# Substitutions in a nanobody against GemA

The nanobody covered a mostly helical surface of regulatory protein GemA from Bacillales, together with a short adjoining loop. A tyrosine and several aliphatic side chains gave this patch a hydrophobic character, with acidic and basic residues close by. Every structure and outcome described here came from computational prediction, and none was measured.

Target sequence: MTVVKKIWAIARDIGMEREDIYSVLLRETGKDSMRKCSQKELERVLLSLRAVQGHRDARSNKATKKQLWKIEQLEQQLNWQSEPQRLQGFLKKYYKVERVEWLTSKQAWRLIESLKKLLEKENSNG

Starting nanobody: ELQLVESGGGLVQAGGSLTVSCAASGRTFSTYDMGWSRQAPGKERELVAVILSNGKPVYADTVKGRFTISRDNAKNTLYLQMNSLKPEDTAMYYCAAWRGFPYDFAYWGQGTQVTVSG

Residues are numbered sequentially along each chain, without an antibody numbering scheme. The binder's CDR loops gathered around target R18, E19 and Y22, while its framework met the target loop from G30 to S33. Each mutant was compared with the baseline, the best design up to that point, beginning with the starting nanobody.

## P102G

Binder P102, in CDR3, rested against target I21 and Y22. Replacing it with glycine was predicted to be very harmful. The mutant could not be placed reliably on the target, so its contacts were unknown. Glycine probably cost both the ring's hydrophobic surface and its restraint on the loop.

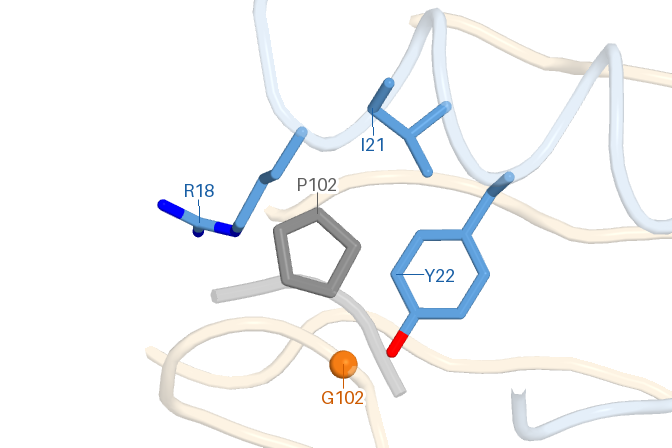
P102G near target R18, I21 and Y22, with the old side chain in gray, the new one in orange and target residues in blue. These views use one predicted model apiece and draw its polar contacts as dashes; the text follows the consensus of the predictions, so the two can differ.

## S53R

This substitution put arginine in place of CDR2 residue S53, which formed a hydrogen bond with target R18. The predicted effect was strongly negative. No dependable pose emerged, but a long, positive side chain may have crowded and repelled R18.

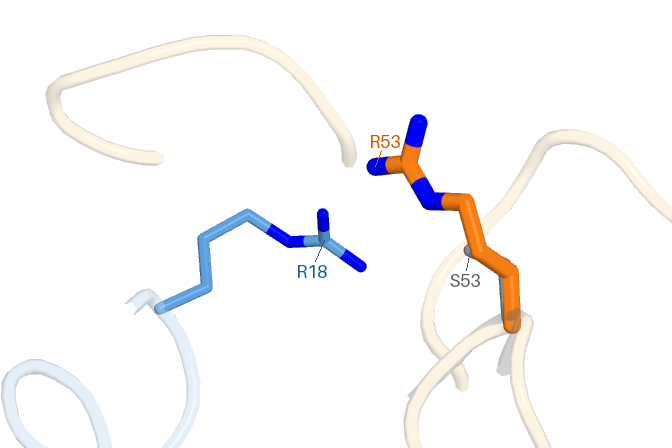
S53R overlaid on the baseline pose, beside target R18.

## L52D

L52 in CDR2 lay against target R18, E19 and Y22. Aspartate here was predicted to do considerable harm, and it left the binding geometry uncertain. It likely removed useful nonpolar packing while bringing a negative charge close to E19.

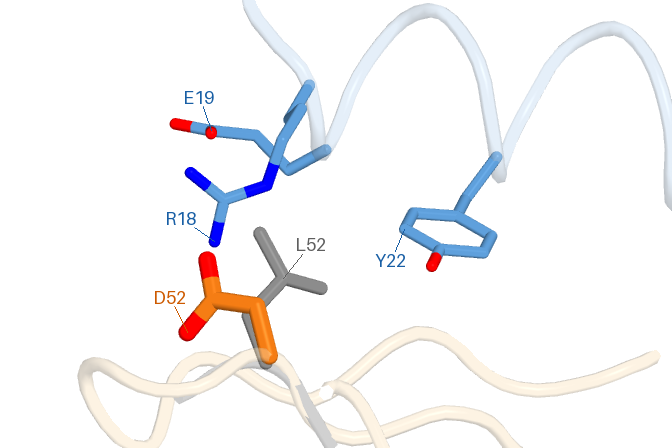
L52D superimposed on the baseline pose, with target R18, E19 and Y22.

## D33T

Binder D33, in CDR1, formed a salt bridge with target R18 and both touched and hydrogen-bonded to target Y22. The change to threonine had a large negative predicted effect. Its contacts could not be established, though a neutral hydroxyl presumably could not replace a carboxylate that served both partners.

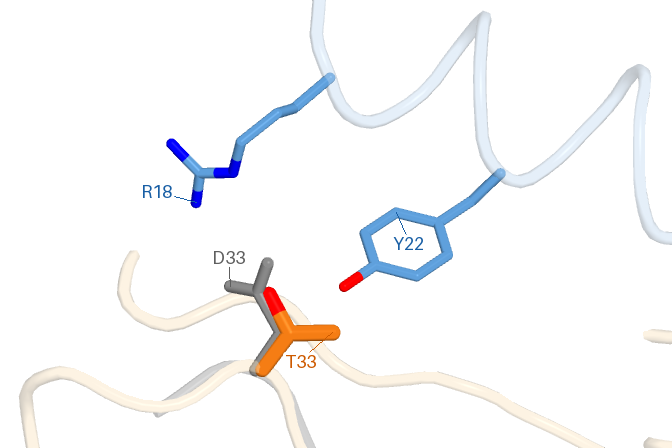
D33T placed on the baseline pose, next to target R18 and Y22.

## Y59N

Asparagine replaced Y59, a CDR2 residue that only grazed target L26. The substitution was predicted to be harmful, and the mutant had no trustworthy placement. So slight an original contact did not explain the result.

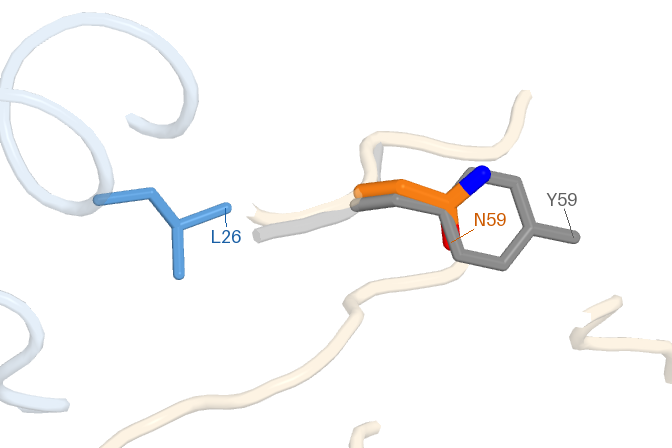
Y59N and target L26.

## K56N

K56 in CDR2 lay along target E19 and formed a salt bridge with it. With asparagine there, the predicted effect was negative. The new contacts were unresolved, but losing the charge pair to a shorter, neutral side chain was a plausible cause.

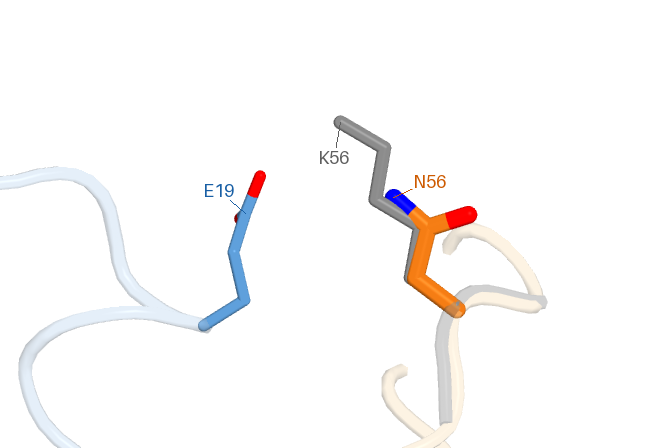
K56N overlaid on the baseline pose, beside target E19.

## S53W

Binder S53, the hydrogen-bond partner of target R18, was changed to tryptophan. This was predicted to be very harmful, with no convincing pose. Since arginine had also fared badly, bulk offered a simpler explanation than charge alone.

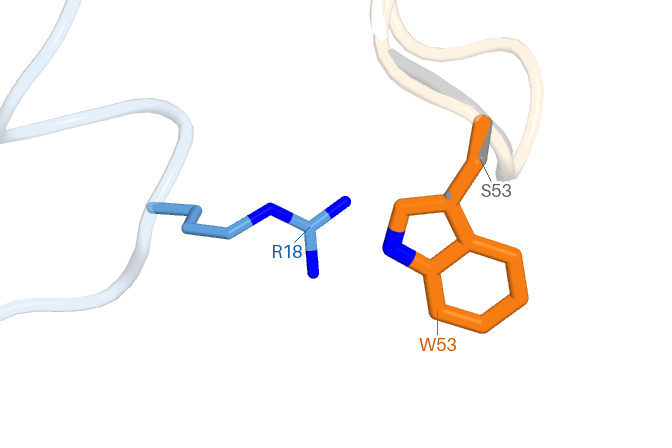
S53W superimposed on the baseline pose, with target R18.

## F101Y

F101 in CDR3 packed against target W8 and I21, and tyrosine added a hydroxyl to its ring. The predicted effect was strongly negative, so the starting design remained the baseline. The complex was too uncertain to show why, although the longer side chain may have disturbed the seating of CDR3.

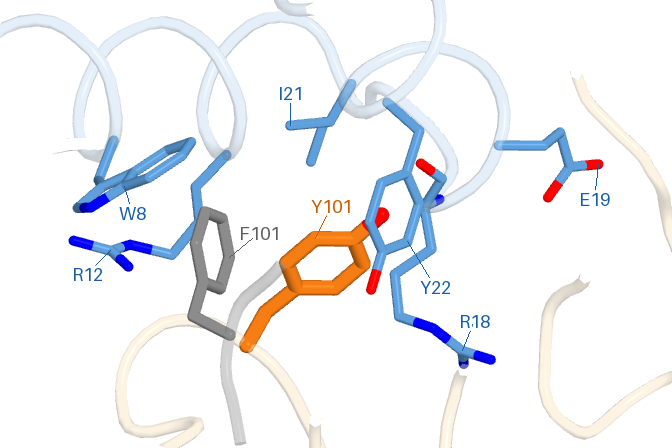
F101Y placed on the baseline pose, among target residues including W8, R18 and I21.

## Y103L

Y103 in CDR3 touched target Y22, L25, D32, S33 and M34. Leucine at this position was predicted to be helpful, and the mutant became the baseline.

L103 still packed against Y22, L25, D32 and S33, and its backbone formed a hydrogen bond with the backbone of M34. Elsewhere, binder S37 gained packing against target D32, while binder W98 lost its contact with target Y22. The smaller hydrophobic side chain may have let the main chain settle closer to the target while still filling the space.

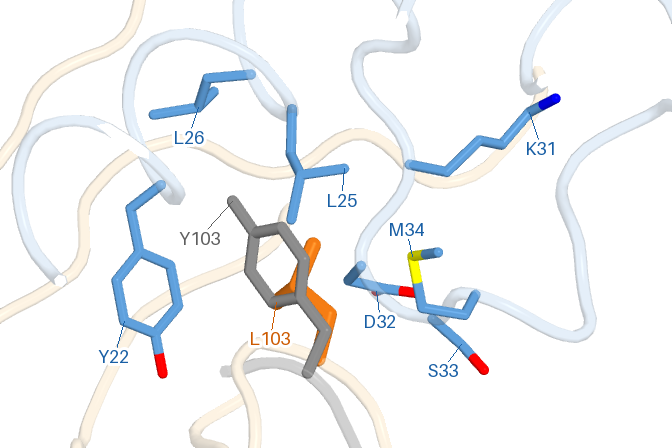
Y103L among target residues including Y22, L25, D32, S33 and M34.

## L103W

Tryptophan replaced the new L103, which sat between target Y22, L25, D32 and S33 and shared a backbone hydrogen bond with M34. It was predicted to be severely harmful, and leucine stayed. No reliable pose was found, and the double ring was probably too large for this site.

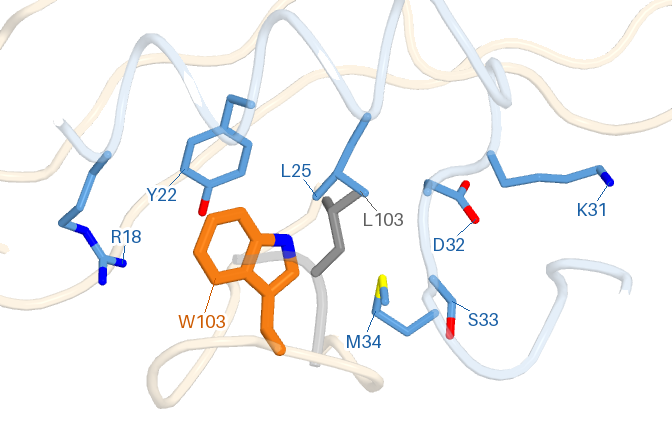
L103W overlaid on the baseline pose, with target residues including Y22, L25, D32 and M34.

## F101L

Binder F101, still against target W8 and I21, was changed to leucine. A large negative effect was predicted, and the baseline stood.

L101 kept contact with W8 but lost I21. Binder P102 gained contact with W8, and the backbone of binder G100 lost a hydrogen bond to target R18. A shift in the loop that broke this bond may have accounted for the harm.

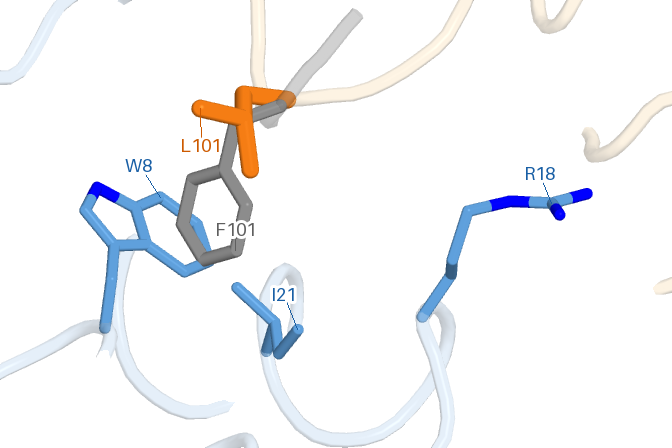
F101L with target W8, R18 and I21.

## F101E

Glutamate was placed at the same position, removing the phenyl ring that touched target W8 and I21. The predicted effect was positive, and Y103L+F101E became the baseline.

Like leucine, E101 packed against W8 without reaching I21, and binder P102 again gained contact with W8. This time, however, the hydrogen bond from binder G100 to target R18 survived. The substitutions at this position together suggested that the seating of the loop mattered more than hydrophobicity. A negative charge may also have suited the neighborhood of R18, although E101 formed no salt bridge in the model.

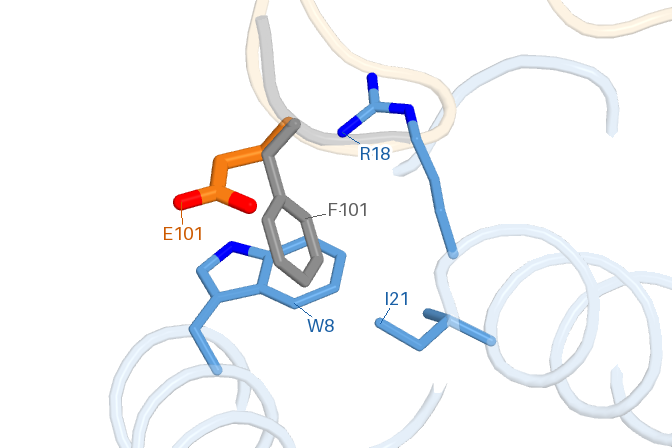
F101E with target W8, R18 and I21.

## D33V

Valine replaced binder D33, which still paired with target R18 and hydrogen-bonded to target Y22. The substitution was predicted to be very harmful and was dropped. The pose was uncertain, but valine could supply neither polar interaction. As with threonine, the missing carboxylate was the likely cause.

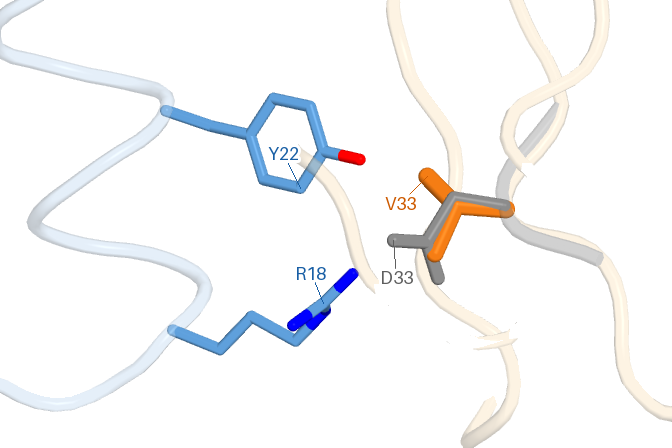
D33V superimposed on the baseline pose, next to target R18 and Y22.

## V58M

V58 in CDR2 contacted target E19, Y22 and S23. For methionine the predicted effect was negative, so valine was retained. M58 kept E19 and Y22 but lost S23, suggesting that a compact, branched side chain fitted this helix face better than a long, flexible one.

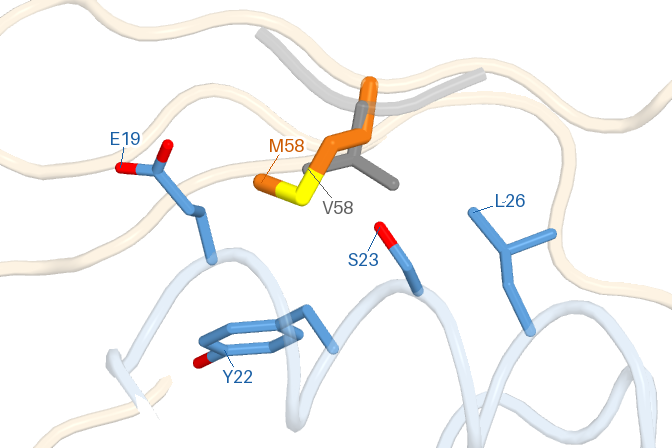
V58M with target E19, Y22, S23 and L26.

## L103H

In the baseline, binder L103 packed against target Y22, L25, D32, S33 and M34 and kept its backbone hydrogen bond to M34. Histidine in its place was predicted to be highly harmful, and no credible pose emerged. A flat, polar ring probably matched the site poorly, consistent with leucine also outranking tyrosine and tryptophan.

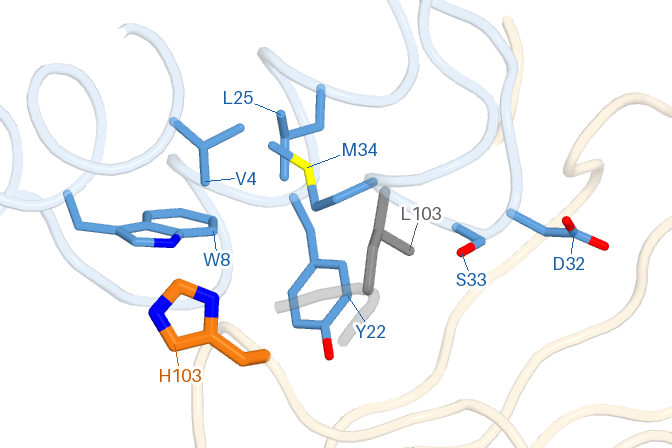
L103H placed on the baseline pose, with target residues including Y22, L25, D32 and M34.

## Y103L+F101E

The best design carried Y103L+F101E. It ranked far above the starting nanobody, and its interface was predicted with moderate confidence.

Final nanobody: ELQLVESGGGLVQAGGSLTVSCAASGRTFSTYDMGWSRQAPGKERELVAVILSNGKPVYADTVKGRFTISRDNAKNTLYLQMNSLKPEDTAMYYCAAWRGEPLDFAYWGQGTQVTVSG

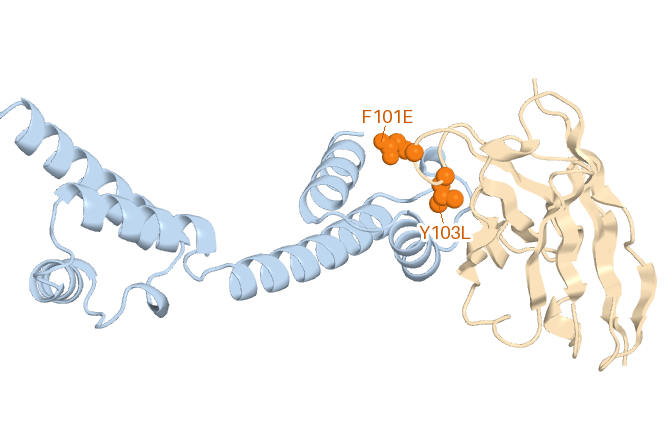
The whole final complex, with the target in pale blue, the binder in pale orange and the side chains of E101 and L103 as orange spheres.

## What GemA asked of a binder

The predictions favored an interface built around target R18 and Y22. Aspartate at binder position 33 engaged both, leucine at 52 and proline at 102 packed against them, and the backbone of G100 hydrogen-bonded to R18. Along the same helix, lysine at 56 paired with target E19, and a compact valine suited 58. In CDR3, leucine was preferred at 103, where it came with a backbone hydrogen bond to target M34, and glutamate was preferred at 101, beside target W8. Binder S37, R45, L47, W98 and W108 surrounded target D32, but their importance went untested.

The predictions disfavored large side chains at binder position 53, aromatic rings at 103, tyrosine or leucine at 101, and methionine at 58. They also argued against removing the charge at 33 or 56, or placing aspartate at 52 or glycine at 102. Even Y59, at the very edge of the interface, was better kept than changed to asparagine.